A protein surface that mixes long, charged side chains with aliphatic ones poses a double problem: a binder has to cover the nonpolar atoms without stranding the polar groups around them. The site considered here, on a plasmid stabilization system protein from the Patescibacteria group, is such a surface, formed mainly by helices and strands. The binder is a nanobody (VHH), numbered sequentially along its chain rather than by an antibody scheme.

Target sequence: MVLSYEVRLTSKCQKNIKKLSRVDLERCLAKIKVLESFSPKTTNVKKLQGIDSKVYRLRIGNIRVIFEVDSTTKIVWILEMGYRGGVYDDL

Starting nanobody: QVQLVESGGGLVQPGGSLRLSCAASGSISSFNAMGWYRQAPGKQRELVAHILGGILTYYADSVKGRFTISRDNAKNTVYLQMNSLKPEDTAVYYCNEAKLLSGDPARRPPSPDDSWGQGTQVTVSS

In silico complex, binder last:
């Protein structure tokens, strides 16, 4: 297994996760860990329109995760996550 | 309020192994990270490893591949398996429950809002 990235959560994201159920948190963390192997072929992500760059949305059921890939530092920053109608609507 | 009690420290030869345990006396929130810091004489307390939700792990570069953090939610206990120990791993190891994990984990200072154990000494010496 080749791990290209280290996954890190911003302070905003860590506040976001406290609004999730425990089951949803565990599911999200498992899916986010897979981003350690992020590549252009990663499925279930969408690059956000109108943003110059490396910002993506990952769907996990009714939860949306906004993340940024920094290929220079090899860090995937989890910027926000939350239930549909909250975090996602602000972007 | 959660009380954290470390155990498993001791004296070990270079190349040896130790397993630290951190037992919590109350409920530990799945939303908070559990982890280990260490402090060697004359140095600042530094983050060694932490685990969020029993799933998402972080390790300091100096311990990657040698240390493994894990959590047994049923026992409210966090473990640090330390293999291939070196003299530079000598320190007091503190268990921690962190309320917030932001910024660069390798440079996160200890927070007064966190819960802390009293520490357990690990000495690696021939």
């Amino acid at each position: 297994m080749v791990l290209s990235y280290e996954v890190r959560l911003t302070s905003k994201c860590q506040k976001n996760i406290k609004k999730l159920s425990r089951v949803d948190l565990e599911r999200c963390l498992a899916k986010i860990k897979v981003l350690e192997s992020f590549s252009p072929k990663t499925t279930n992500v969408k690059k956000l329109q109108g943003i110059d760059s490396k910002v993506y949305r990952l769907r996990i059921g009714n939860i949306r995760v906004i993340f940024e890939v920094d290929s220079t530092t090899k860090i995937v920053w989890i910027l926000e996550m939350g239930y549909r109608g909250g975090v996602y609507d602000d972007l | 309020q959660v009380q954290l009690v470390e155990s498993g420290g001791g004296l070990v030869q270079p190349g040896g192994s130790l397993r630290l345990s951190c037992a919590a006396s109350g409920s530990i929130s799945s939303f908070n990270a559990m982890g280990w810091y260490r402090q060697a004489p004359g140095k600042q307390r530094e983050l060694v490893a932490h685990i969020l939700g029993g799933i998402l792990t972080y390790y300091a570069d100096s311990v990657k591949g040698r240390f493994t953090i894990s959590r047994d939610n049923a026992k409210n206990t966090v473990y640090l398996q330390m293999n291939s120990l070196k003299p530079e791993d000598t320190a007091v190891y503190y268990c921690n429950e962190a309320k917030l994990l932001s910024g660069d984990p390798a440079r996160r200072p200890p927070s007064p809002d966190d819960s802390w154990g009293q520490g357990t000494q690990v000495t690696v010496s021939s």

All structures are computational models, and every binding outcome is predicted from them rather than measured. Each mutant is built on and compared with the baseline, the best design up to that point. The first baseline is the starting nanobody, which has no reliably modelled position on the target.

Gly53Ile, in the binder's CDR2, is predicted to be deleterious. Neither version docks convincingly, so contacts cannot explain the difference, and glycine stays.

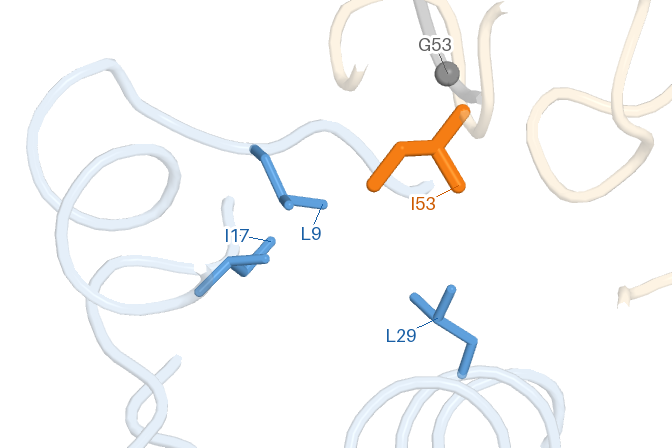
Gly53Ile near target Leu9, Ile17 and Leu29, with the old binder superposed on the new pose (old side chains gray, new ones orange and target residues blue in all close-ups). Each close-up shows one of several predicted models, with close polar atoms joined by dashes; only those that persist from model to model count as bonds in the text.

With Leu56His, also in CDR2, the modelled interaction gets weaker. An aliphatic side chain gives way to a polar ring, but the placement is uncertain both before and after, leaving the cause open. Leucine is retained.

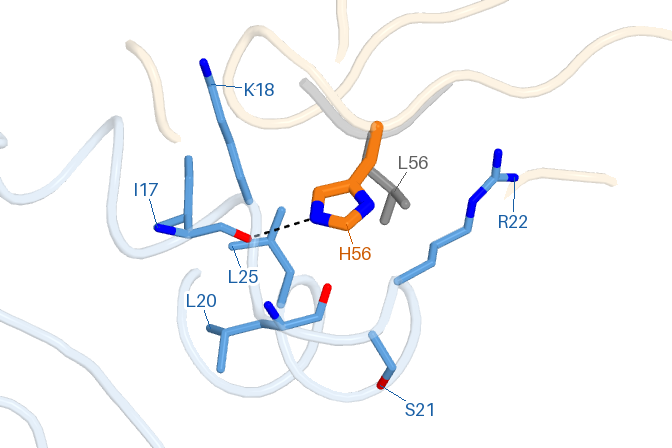
Leu56His near target Ile17, Lys18, Arg22 and Leu25, with the old binder superposed on the new pose.

The CDR2 pair Leu52Met and Ile55Thr is predicted to be deleterious. There is again no dependable complex to inspect, and the two effects cannot be separated. Both mutations are dropped.

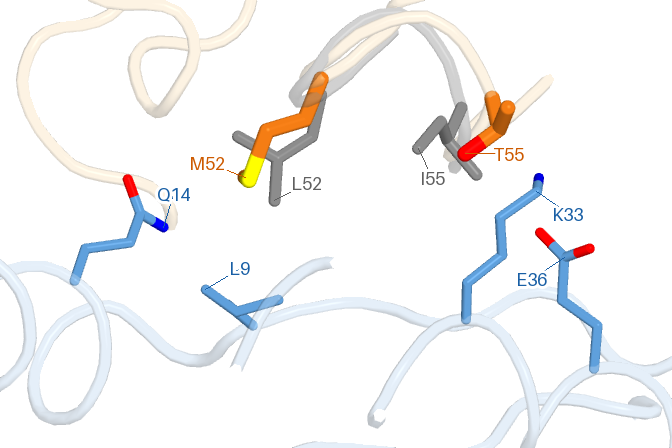
Leu52Met and Ile55Thr near target Leu9, Gln14, Lys33 and Glu36, with the old binder superposed on the new pose.

Asp104Tyr, in CDR3, is predicted to be neutral. Exchanging the carboxylate for an aromatic ring leaves the binding mode unresolved, and the starting sequence remains the baseline.

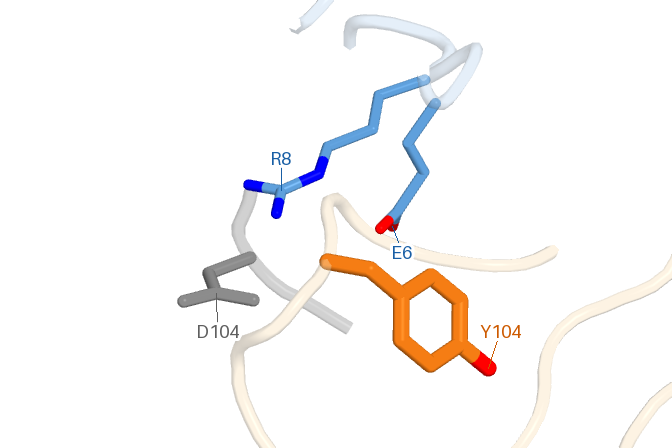
Asp104Tyr with target Glu6 and Arg8.

With Leu100Asp, in CDR3, the modelled interaction gets stronger. A well-defined complex now emerges, although Asp100 only grazes target Gln14. So marginal a contact hardly explains the gain, which may instead reflect a change in the loop's preferred shape. This mutant becomes the baseline.

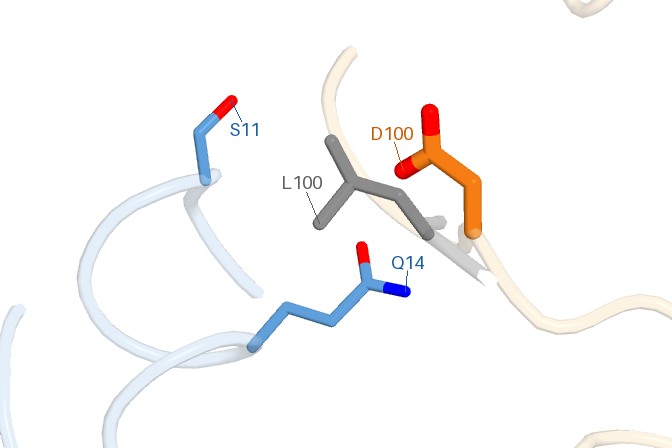
Leu100Asp with target Ser11 and Gln14.

Leu101Lys, at the next CDR3 position, is predicted to be strongly deleterious. Leu101 lies against target Gln14 and hydrogen-bonds to it through the backbone, whereas the lysine mutant has no reliable docking. Lysine has the same backbone groups, so its charge or shape is the likelier problem. Leucine stays.

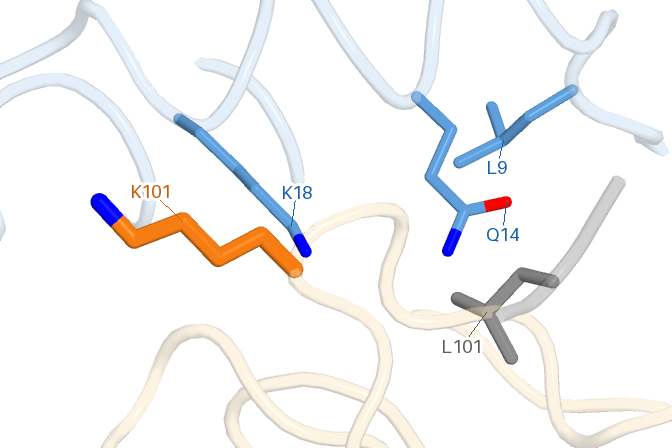
Leu101Lys superposed on the baseline pose, with target Leu9, Gln14 and Lys18.

Leu52Lys, in CDR2, makes the modelled interaction much weaker. Leu52 rests on target Leu29, and with lysine the defined complex is lost. A charged group would be costly to shield from water in such a nonpolar contact, which is a plausible cause. The mutation is discarded.

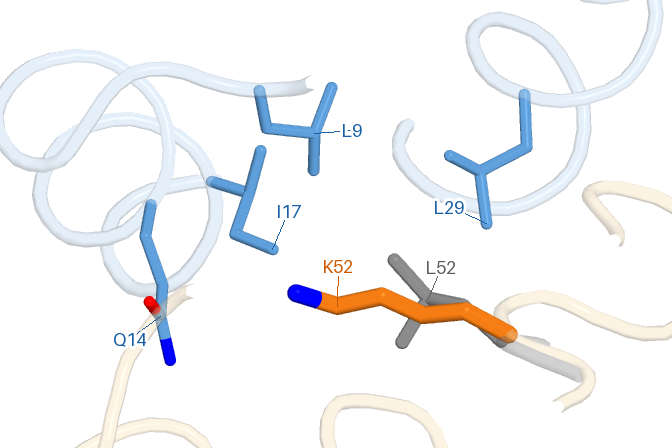
Leu52Lys superposed on the baseline pose, with target Leu9, Gln14, Ile17 and Leu29.

For Ser30Ile, in CDR1, the predicted effect is neutral. Serine touches target Arg22 and hydrogen-bonds to Glu26; isoleucine keeps the Arg22 contact, gives up the hydrogen bond and reaches Leu25. The polar loss and nonpolar gain appear to cancel, and the baseline keeps serine.

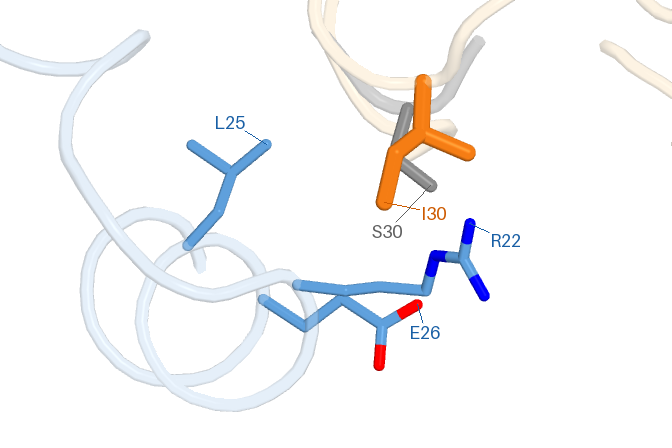
Ser30Ile with target Arg22, Leu25 and Glu26.

Tyr58Arg, in CDR2, is predicted to be deleterious. The tyrosine lies against target Glu6, and although arginine could in principle pair with that acid, the mutant's placement becomes uncertain. Loss of the aromatic surface or repulsion from nearby target Arg8 may be responsible. Tyrosine is kept.

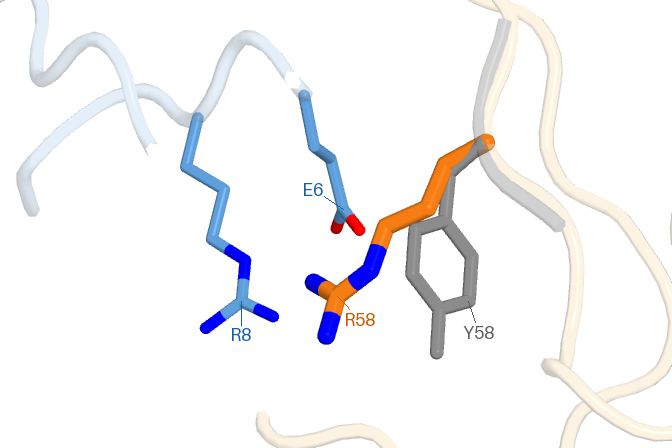
Tyr58Arg with target Glu6 and Arg8.

When Ile55Gln in CDR2 is combined with Ser102Asn in CDR3, the modelled interaction gets stronger. Ile55 touches target Glu26, Leu29, Ala30 and Lys33, while Gln55 keeps only Leu29 and Ala30. Ser102 lies against target Ser11 and bonds to Gln14 through its backbone; Asn102 instead hydrogen-bonds to Ser11.

The rest of the interface shifts too. New hydrogen bonds join the binder's Gly54 backbone to target Glu26, and binder Tyr58 to the backbone of target Val7. On the other hand, binder Lys64 loses a salt bridge with target Glu6, binder Asp104 comes close to that like charge, and binder Leu101 stops packing against Gln14. The added hydrogen bonds may outweigh these costs, but neither mutation can be credited alone. Both enter the baseline.

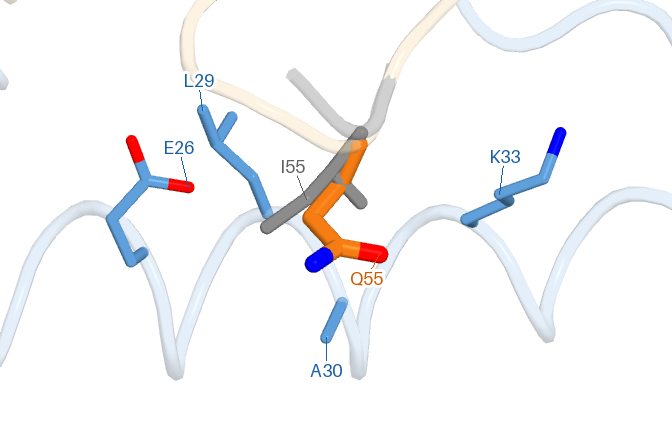
Ile55Gln with target Glu26, Leu29, Ala30 and Lys33.

Phe31His, in CDR1, is predicted to be beneficial. Phenylalanine simply lies against target Ile17, Lys18, Leu20 and Leu25. Histidine retains the packing on Lys18 and Leu25, hydrogen-bonds to the backbone of Ile17 and Leu20, and bonds to Lys18 through its own backbone. Binder Asn32 also gains a hydrogen bond to Lys18, and binder Leu52 reaches Ile17. Imidazole probably suits this helix-to-loop junction because it offers a flat face together with nitrogens that can satisfy main-chain groups. The mutation is carried forward.

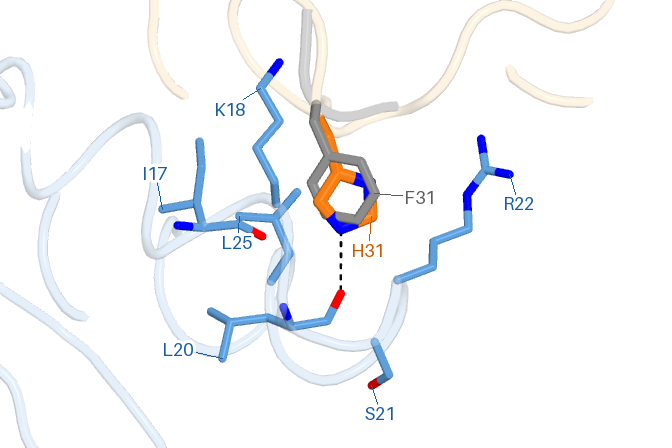
Phe31His with target Ile17, Lys18, Leu20, Arg22 and Leu25.

With Leu101Phe, in CDR3, the modelled interaction gets much weaker. Leu101 supplies a backbone hydrogen bond to target Gln14, and the mutant no longer settles into a clear complex. Since both lysine and phenylalanine are poorly tolerated, the position seems to depend on leucine's size and shape rather than hydrophobicity alone. The baseline is unchanged.

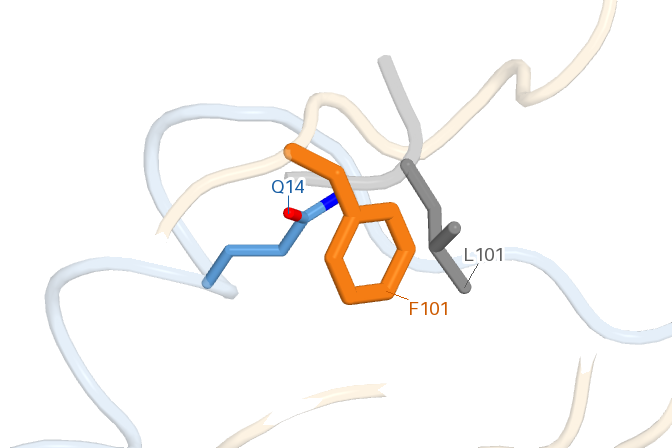
Leu101Phe with target Gln14.

Tyr58Trp, in CDR2, strengthens the modelled interaction. Tryptophan preserves the hydrogen bond to the backbone of target Val7 but not the packing against Glu6. Elsewhere, binder His31 trades its hydrogen bond to Ile17 for packing, binder Leu52 loses touch with Ile17, and binder Arg107 approaches the like-charged target Arg8. These contacts do not clearly account for the gain, though indole may present its donor to the strand more favorably. Trp58 joins the baseline.

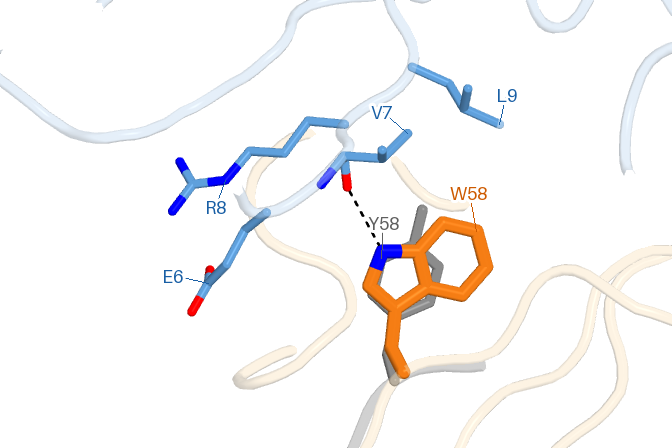
Tyr58Trp with target Glu6, Val7, Arg8 and Leu9.

Gly54Tyr, in CDR2, leaves the modelled interaction essentially unchanged. The backbone hydrogen bond to target Glu26 persists, the ring now lies against that residue, and binder His31 picks up a contact with Arg22. There is apparently room for a large side chain but little reward for one, so glycine remains.

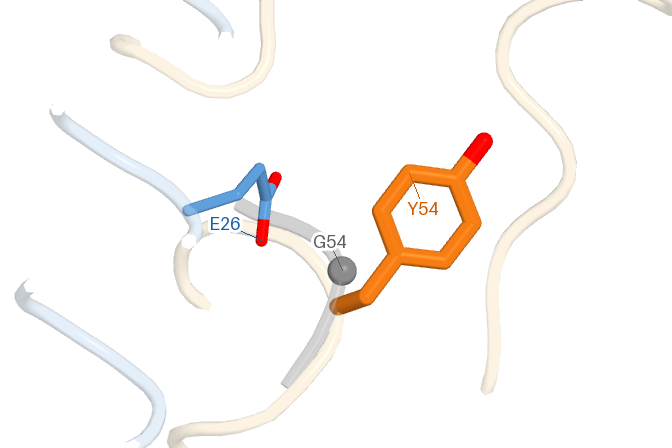
Gly54Tyr with target Glu26.

Leu52Glu, in CDR2, is predicted to be strongly deleterious. The contact with target Leu29 disappears along with any dependable docking. Since lysine fares similarly, this patch appears to disfavor charge of either sign. Leucine is retained.

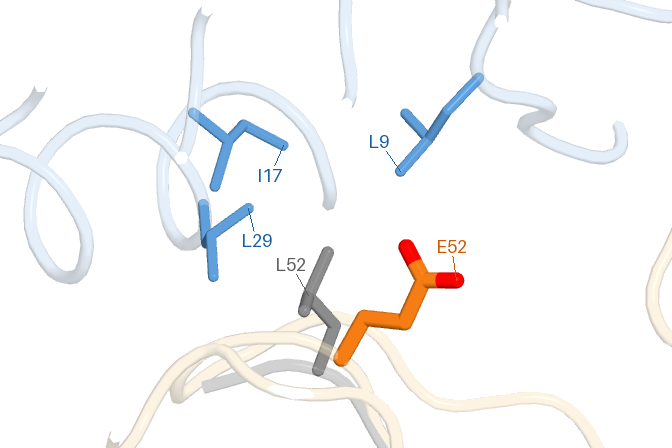
Leu52Glu superposed on the baseline pose, with target Leu9, Ile17 and Leu29.

Pairing Asn32Ser in CDR1 with Leu52Ile in CDR2 makes the modelled interaction much weaker. In the baseline, Asn32 hydrogen-bonds to target Lys18 and Leu52 rests on Leu29; the mutant cannot be placed reliably. Serine may be too short to reach the lysine, or the β-branched isoleucine may fit poorly, and the pair does not distinguish these possibilities. Neither is kept.

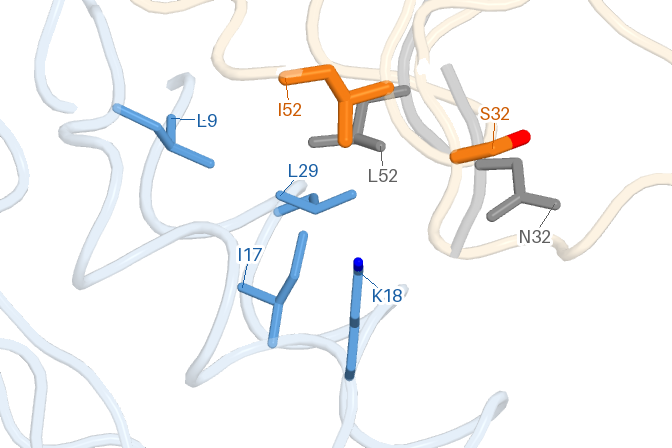
Asn32Ser and Leu52Ile with target Leu9, Ile17, Lys18 and Leu29.

The best design overall therefore carries Phe31His, Ile55Gln, Tyr58Trp, Leu100Asp and Ser102Asn. Its predicted binding is far stronger than that of the starting nanobody, and its modelled interface is well defined.

Final nanobody: QVQLVESGGGLVQPGGSLRLSCAASGSISSHNAMGWYRQAPGKQRELVAHILGGQLTWYADSVKGRFTISRDNAKNTVYLQMNSLKPEDTAVYYCNEAKDLNGDPARRPPSPDDSWGQGTQVTVSS

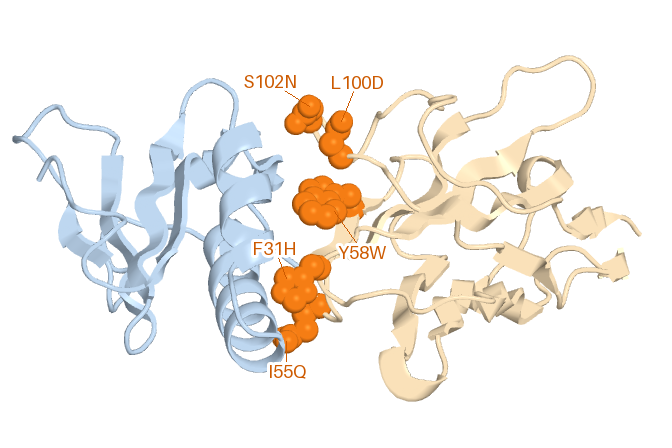
The whole final complex, with the target pale blue, the binder pale orange and the side chains that differ from the start as orange spheres.

For this target, the predictions favor an aliphatic patch surrounded by hydrogen bonds. Binder Leu52 covers target Leu29, and binder Leu56 lies against Leu29, Ile32 and Lys33. In CDR1, a polar ring at position 31 combines packing on target Ile17, Lys18 and Leu25 with a bond to the Leu20 backbone, while Asn32 engages Lys18. An aromatic donor at position 58, preferably tryptophan, meets the backbone of target Val7. Binder Ser30, Gly54 and Gln55 hydrogen-bond to target Glu26, although positions 30 and 54 tolerate larger residues.

In CDR3, the models prefer aspartate to leucine at position 100 and keep leucine at 101, whose backbone bonds to target Gln14, with Asn102 bonding to Ser11 and Gln14. Binder Asp104 and Arg107 form salt bridges with target Arg8 and Glu6, respectively, though each also sits near a like charge. The changes the predictions most clearly disfavor are a charge at position 52, lysine or phenylalanine at 101, and the combination of Ser32 with Ile52, followed by arginine at 58.